A nanobody against an AIM24 family protein from Acidithiobacillus

Target sequence: MEPKLLTSAKMGGHGGIRFRLDGELTPVLTLDLGPLSFVLFEHHTLLWKDQKTIISATSPKSARSFWDRPSWLMMASGPGSLSLSRDCVGKIFGVSLHDGDTLLAPTPHFLAASGAVHIESFSGESDGPWVTGDTASSIDRFSVVGDAEGLVWLHGHGDVWELTLAKGESLDLDPGAWIARDSSIQWESIGLGSLSTDLAAGANWGICRAQGPGTIWMQSGGVGLARW

Starting nanobody (VHH): DVQLVESGGGLVQAGGSLRLSCAASGFTDDLGVMYWGRQAPGKGREWVSGILVLSGRTAYASSVKGRFTISRDNAKNTLYLQMNNLKPEDTALYYCAKSPGNDPNAPLYWGQGTQVTVSS

The two are predicted to dock like this:
């Protein structure tokens, strides 16, 4: 098996939310919100909005940070629209969540989520990547309450790739390639520690092992966490 | 330990007014939508009015717009429905509910309801 290039819908609806993806290099997610519709979004990502769209700060549910900057979860309330993006070349895509699903993604990949999505953030992973510069970000955990269906919009650098692993299947990947994964994916950092400890050189390079069952989303244009 | 308790129902003549209250407790966040719904005898549930808890935005069913006003007292965590110019068609069991958003399939917390009866 090998990762496949992800092709996602350029428009659609979810409850009282309609969305549209425009642009090729720096895509824009436009959300049209109906009455009593709302989305949760990352405050860094807002580009423009209708005047009548109301933006509210949520109470911090957990500590969130992104490279020395706090990251706040905001709410946009309809009726009205807003447009969101990240400040880098990439793709925006949606992930649907149902009861029992849990999605994990480093905080910088998050753009927005429908109102039924519960978002919980925490610092680091016990077995996180060993690549220098990758430890400052929080991890967001996405789930839905009850029988609700949720939609999470994420951003990946360059193109986005998808792989569904069966039980017993695995993939080794650079930590910088990871965008998101189902929580069912077992995750392990595999150190090339003999190289790091043997040389006293500054090369801190590690590999993550993703083990199924579950789906993992990856980016081909990530900055990479390896530094020279 | 989430609870929603409605009160304020009763018998009123057409053209009259009532104010319904819903006391809410046990909620841990300020997200989501609070609703008033109603169910007339022999009919399905009908959405009446809603308010976004955090932003205060409101919406109304067309059948009640201009006659009903939803509001919320943040300090008392209480939802209200002011019903004016009541009509016999407004006769129903009125209940309040909370949803995590605008998704009709999201789980809702429900109250027991309070009966409103409008006589001609």
């Amino acid at each position: 098996m090998e990762p496949k290039l992800l092709t996602s819908a350029k428009m659609g609806g979810h409850g009282g939310i309609r969305f549209r993806l425009d642009g090729e290099l720096t895509p824009v997610l436009t959300l049209d919100l109906g009455p009593l519709s709302f989305v949760l979004f990352e405050h860094h990502t807002l580009l423009w909005k209708d005047q009548k769209t109301i933006i509210s700060a949520t109470s911090p549910k957990s500590a969130r940070s992104f490279w020395d900057r706090p990251s706040w979860l905001m709410m946009a309330s309809g009726p009205g629209s807003l447009s969101l993006s990240r400040d880098c070349v990439g793709k925006i895509f949606g992930v649907s969540l149902h009861d029992g699903d849990t999605l994990l993604a480093p905080t910088p990949h998050f753009l927005a989520a429908s109102g039924a999505v519960h978002i919980e953030s925490f610092s680091g992973e016990s077995d996180g990547p060993w690549v220098t510069g990758d430890t400052a970000s929080s991890i967001d955990r996405f789930s839905v309450v009850g029988d609700a269906e949720g939609l999470v919009w994420l951003h990946g650098h360059g193109d986005v790739w998808e792989l569904t692993l069966a039980k017993g299947e695995s993939l080794d990947l650079d930590p910088g390639a990871w965008i998101a994964r189902d929580s069912s994916i077992q995750w392990e950092s595999i150190g090339l520690g003999s190289l790091s400890t043997d040389l006293a050189a500054g090369a801190n390079w590690g590999i993550c092992r993703a083990q199924g069952p579950g789906t993992i989303w990856m980016q081909s244009g990530g900055v990479g966490l390896a530094r020279w | 330990d989430v609870q929603l308790v409605e009160s304020g129902g009763g018998l009123v003549q057409a053209g009259g007014s009532l104010r319904l209250s819903c006391a809410a407790s046990g909620f841990t966040d300020d997200l989501g939508v609070m609703y008033w719904g109603r169910q007339a005898p022999g009919k399905g549930r009908e959405w009446v009015s809603g308010i976004l808890v955090l932003s205060g935005r409101t919406a109304y069913a067309s059948s009640v717009k201009g006659r009903f006003t939803i509001s919320r007292d943040n300090a008392k965590n209480t939802l209200y429905l002011q019903m004016n110019n009541l009509k016999p068609e407004d006769t129903a069991l009125y209940y309040c509910a909370k949803s995590p958003g605008n998704d009709p399939n999201a789980p809702l917390y429900w109250g027991q309801g309070t009966q409103v009866t409008v006589s001609s």

The site on the AIM24 family protein combined strands carrying Phe38, Leu40, Ile54, Ser56, Met75 and Ser77 with loops around Leu36, Ala116 and Ala148. Every structure and outcome described here came from prediction, and none was measured. Numbering is sequential along each chain and follows no antibody scheme.

In the starting model, the binder's CDR2 placed Leu52 against target Leu36, Phe38 and Ser77, and Leu54 against target Ser56, Thr58 and Met75, while its Ser55 and Arg57 supplied hydrogen bonds. Binder Trp47 and Ala59 also met target Leu36. CDR1 reached target Leu40, and CDR3 lay along the loops.

1. D103N, in CDR3, left the ranking about where it was. Binder Asp103 had only grazed target Ala148 and Glu149, and Asn103 made no consistent contact. Removing a negative charge near a glutamate might have been expected to help, but the position appeared too loosely engaged for that to matter. The starting design was kept.

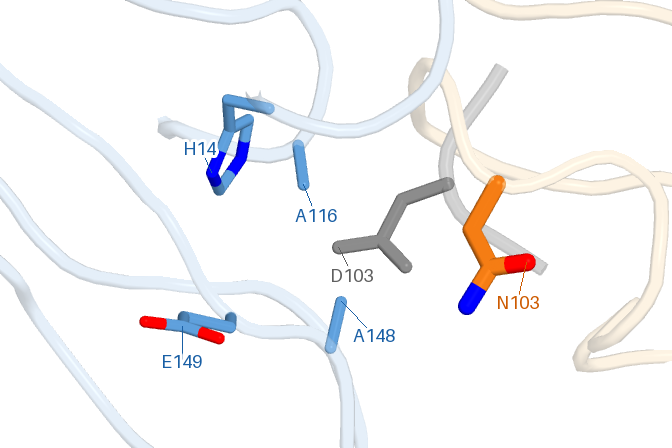
D103N near target His14, Ala148 and Glu149, with the old side chain in gray, the new one in orange and target residues in blue. Dashes in these pictures mark polar contacts in a single prediction; the description keeps to bonds found in a majority of the models.

2. G50L and L54T, made together in CDR2, ranked far worse than the start. Binder Gly50 had brushed target Leu36, and Leu54 had rested on target Ser56, Thr58 and Met75, but the variant could not be placed reliably on the target. Leucine may have crowded position 50, or the shorter threonine may have surrendered nonpolar contact; the round did not separate these possibilities.

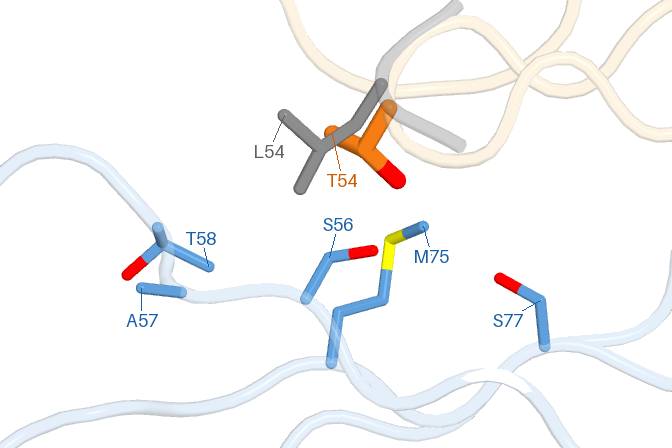
L54T overlaid on the earlier pose, beside target Ser56, Thr58 and Met75.

3. The predicted effect of P107I, in CDR3, was neutral, and it was not adopted. Binder Pro107 had lain against target Gly146 and Ala148, whereas Ile107 found no lasting partner. Framework Trp47 also lost its contact with target Leu36, which suggested that these interactions were dispensable in this design.

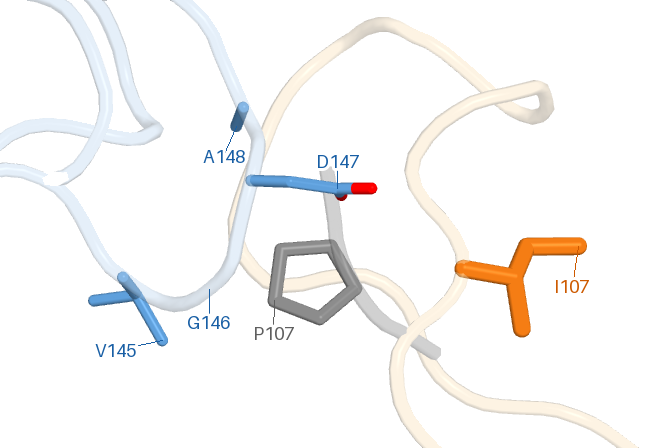
P107I beside target Val145, Gly146, Asp147 and Ala148.

4. N102Y, also in CDR3, ranked level with the start, which remained the best design so far. Binder Asn102 had sat against target Ser37, while Tyr102 only skimmed target Gly115 and Ala116. The aromatic ring apparently found nowhere to bury its extra surface.

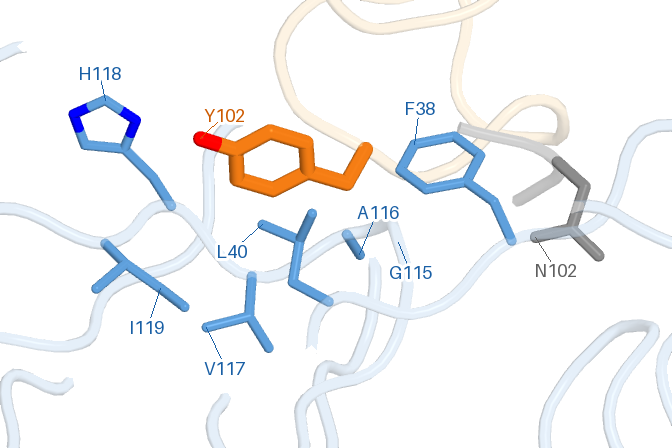
N102Y near target Phe38, Gly115 and Ala116, with the old binder overlaid on the new pose.

5. The CDR2 pair L54D and R57S was computed to be strongly unfavorable. Binder Arg57 had hydrogen-bonded to the backbone of target Lys52, Ser77 and Gly78 and leaned on target Ile54 and Gly78. The variant gave no trustworthy complex. Serine probably lacked the reach for those bonds, and aspartate would have put a charge where binder Leu54 had covered target Met75, so either substitution could have caused the drop.

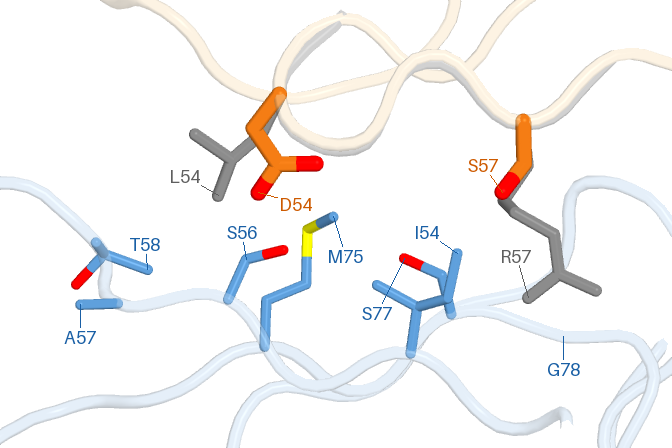
L54D and R57S overlaid on the earlier pose, with target Ile54, Met75, Ser77 and Gly78.

6. With L31H in CDR1, the design ranked worse than the start. Binder Leu31 had contacted target Leu40; His31 met target Phe38 instead, and binder Asp30 gained a hydrogen bond to the backbone of target Ser59. The new interactions seemingly did not repay the loss of a hydrophobic pairing between leucines.

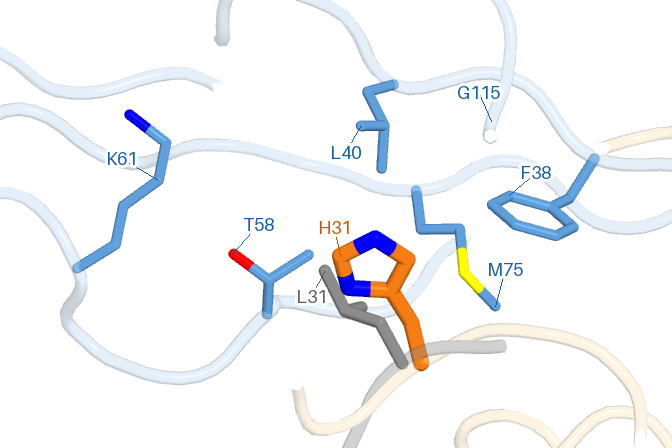
L31H among target Phe38, Leu40, Thr58 and Met75.

7. N102G ranked better than the start and gave a new best design so far. The contact of binder Asn102 with target Ser37 gave way to a light touch of Gly102 on target Leu36 and Phe38, and binder Arg57 gained contact with target Pro79. Since tyrosine here had changed little, the benefit may have come from glycine's backbone freedom, or from the close approach possible without a side chain.

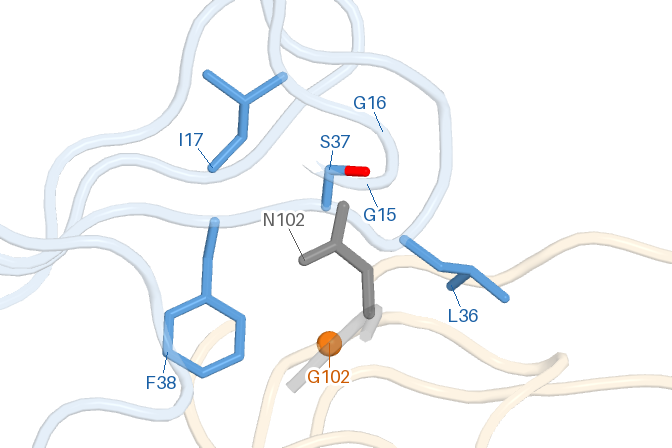
N102G beside target Leu36, Ser37 and Phe38.

8. Adding D29L in CDR1 to the N102G design had a negative predicted effect, and the substitution was dropped. Neither Asp29 nor Leu29 of the binder engaged the target consistently, so the contacts did not explain the result. Leaving a hydrophobic side chain in solvent was one possible cost.

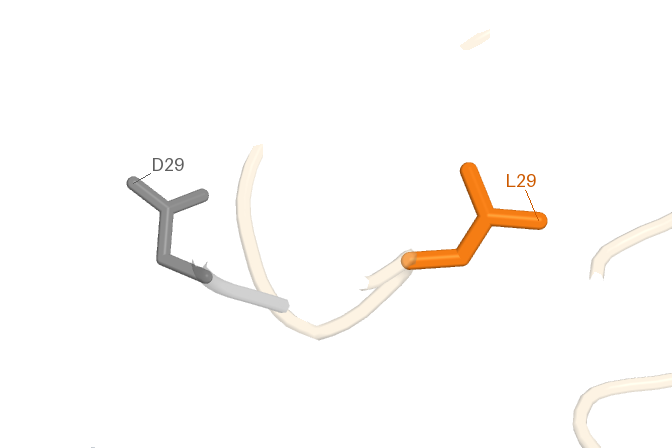
D29L with the old binder overlaid on the new pose and no target residue near enough to draw.

9. T28Y, in CDR1, made no appreciable difference against the best design so far and was not carried forward. Binder Thr28 had had no regular partner, while Tyr28 formed a hydrogen bond through its backbone to target Lys61. Binder Arg57 meanwhile lost target Pro79, so the gain and loss may have offset each other.

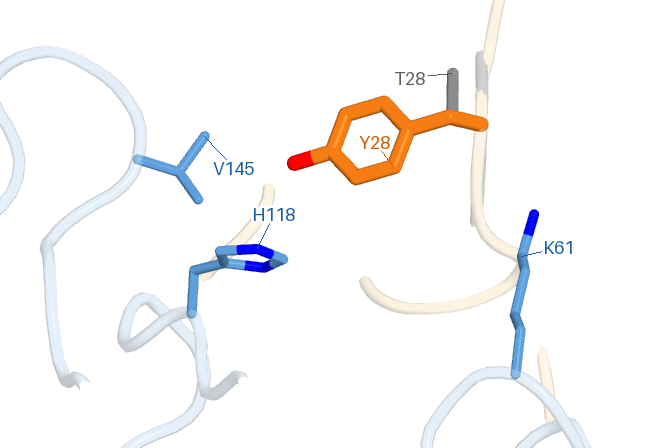
T28Y with target Lys61, His118 and Val145.

10. T28I in CDR1 and P104G in CDR3 were together computed to be favorable, and both joined N102G in the best design so far. Neither binder position held a steady contact before or after, leaving no direct explanation. Replacing a rigid proline may have let CDR3 settle differently, but neither substitution was tested alone.

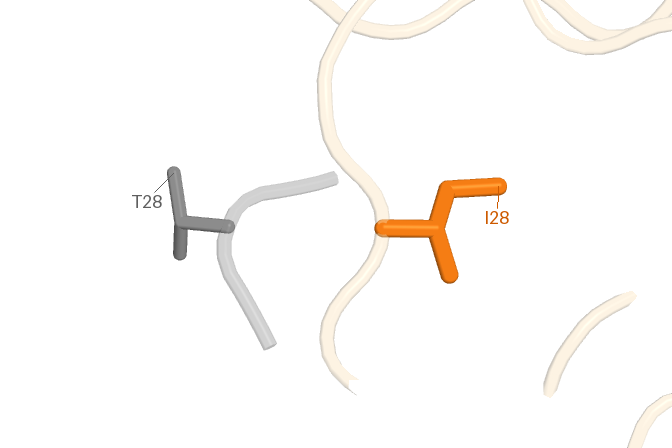
T28I with the old binder overlaid on the new pose and no target residue within drawing range.

11. G104R ranked worse than that design, so the glycine stayed. Binder Arg104, like Gly104, made no persistent contact with the target. The contacts gave no reason for the decline, although it was compatible with this part of CDR3 favoring a small, flexible residue.

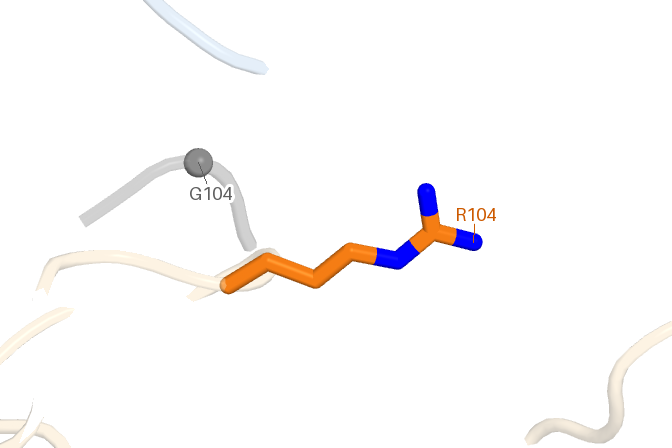
G104R, with no target residue close enough to show.

12. The predicted effect of G101I, in CDR3, was strongly negative. Binder Gly101 had lightly touched target Phe38, Gly115 and Ala116, while Ile101 pressed against Ala116 alone. A bulky, branched residue may have held the loop off the surface or disfavored a backbone shape open to glycine. Gly101 was retained.

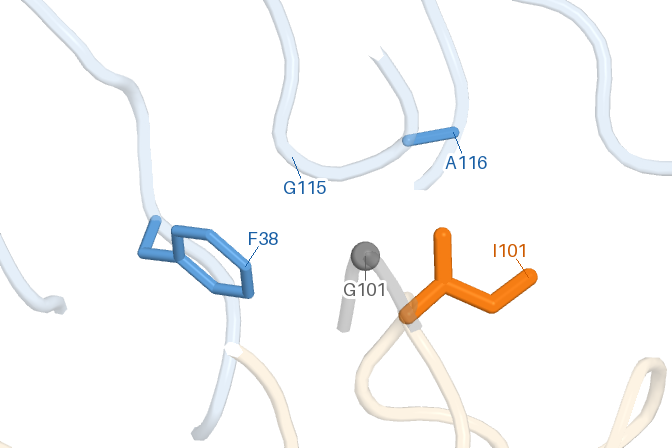
G101I beside target Phe38, Gly115 and Ala116.

13. L52I, in CDR2, was computed to be favorable and entered the best design so far. Binder Ile52 met target Leu36, Phe38 and Ser77, just as Leu52 had, and binder Val33 gained contact with Phe38. Moving the branch point closer to the backbone preserved size and hydrophobicity, and plausibly let the neighboring side chains fit this patch more snugly.

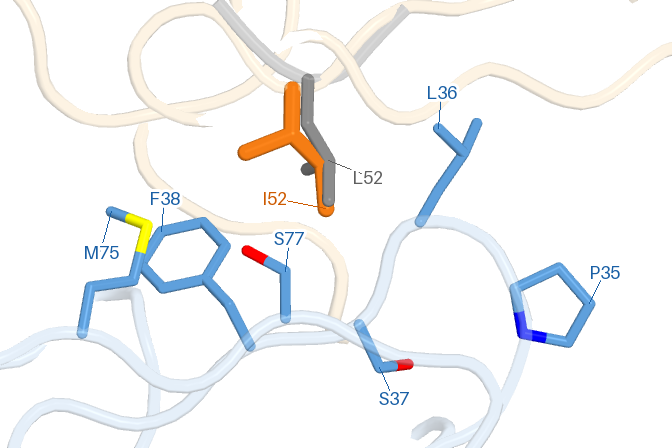
L52I among target Leu36, Phe38, Met75 and Ser77.

14. I52G ranked far worse, and isoleucine was kept. Where binder Ile52 had covered target Leu36, Phe38 and Ser77, glycine offered no side chain, and the variant had no dependable placement on the target. Taken with the leucine and isoleucine models, this suggested that the interface relied on aliphatic bulk at this position.

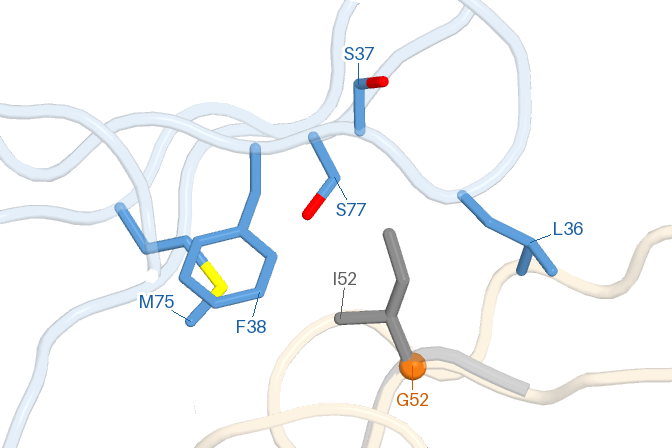
I52G overlaid on the earlier pose, with target Leu36, Phe38 and Ser77.

15. D29S in CDR1 with L54G in CDR2 was computed to be unfavorable against the best design so far. Binder Ser29 gained a glancing contact with target His118, while Gly54 lost the leucine's hold on target Ser56, Thr58 and Met75. Elsewhere, binder Arg57 gained packing against target Gly78 and Pro79, binder Leu108 traded target Val145 for Ala148, and binder Trp47 left target Leu36. The missing leucine was a plausible cause, but replacing Asp29 had also been unfavorable in round 8.

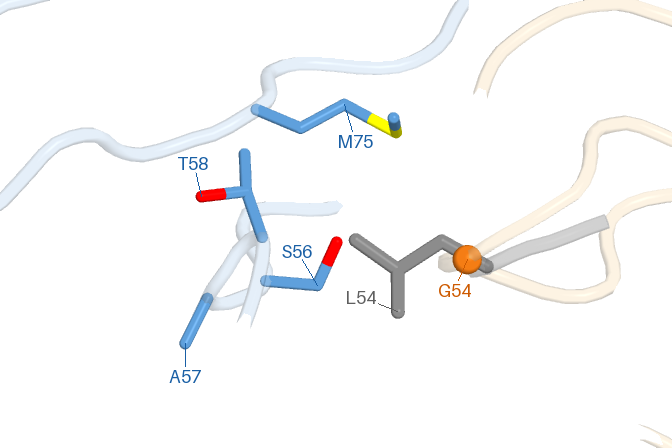
L54G beside target Ser56, Ala57, Thr58 and Met75.

The best design overall came from round 13 and carried T28I, L52I, N102G and P104G. It ranked far better than the start, and its interface was predicted with confidence.

Final sequence: DVQLVESGGGLVQAGGSLRLSCAASGFIDDLGVMYWGRQAPGKGREWVSGIIVLSGRTAYASSVKGRFTISRDNAKNTLYLQMNNLKPEDTALYYCAKSPGGDGNAPLYWGQGTQVTVSS

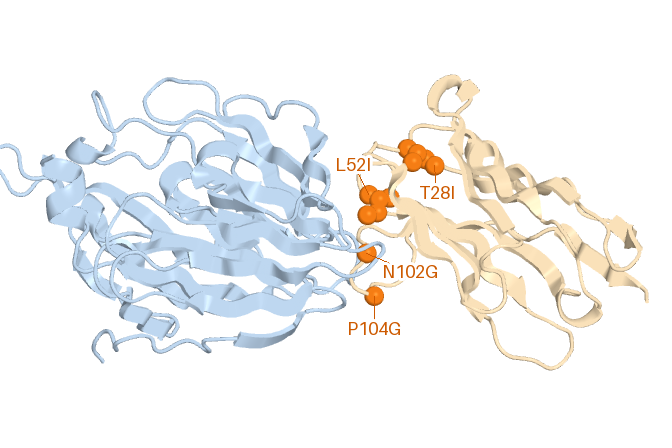
The whole final complex, with the target in pale blue, the binder in pale orange and side chains that differ from the start as orange spheres.

The predictions favored a binder that covered target Leu36 and Phe38 with well-fitted hydrophobic side chains. At binder position 52, isoleucine ranked above leucine and far above glycine, with Val33, Trp47 and Ala59 completing the cluster. Alongside it, binder Leu54 covered target Met75, Ser55 hydrogen-bonded to target Ser77, and the long side chain of Arg57 reached the backbone of target Lys52, Ser77, Gly78 and Pro79. Every variant that replaced binder Leu54 or Arg57 ranked lower, though each carried a second substitution.

In CDR3, the predictions favored glycine at 101, 102 and 104. In the final model, the binder's Gly102 backbone hydrogen-bonded to target Ser37, Pro100 and Leu108 met target Val145, Asp103 lay against target His14, and Asn105 bonded to the backbone of target Glu149. The changes to avoid were emptying binder position 52, adding bulk at 101 or 104, and placing histidine at 31 or leucine at 29. Shortening 54 or 57 also looked risky. A new hydrogen bond from CDR1 was not enough to improve the ranking; the predictions favored a close hydrophobic fit in CDR2 and small residues in the middle of CDR3.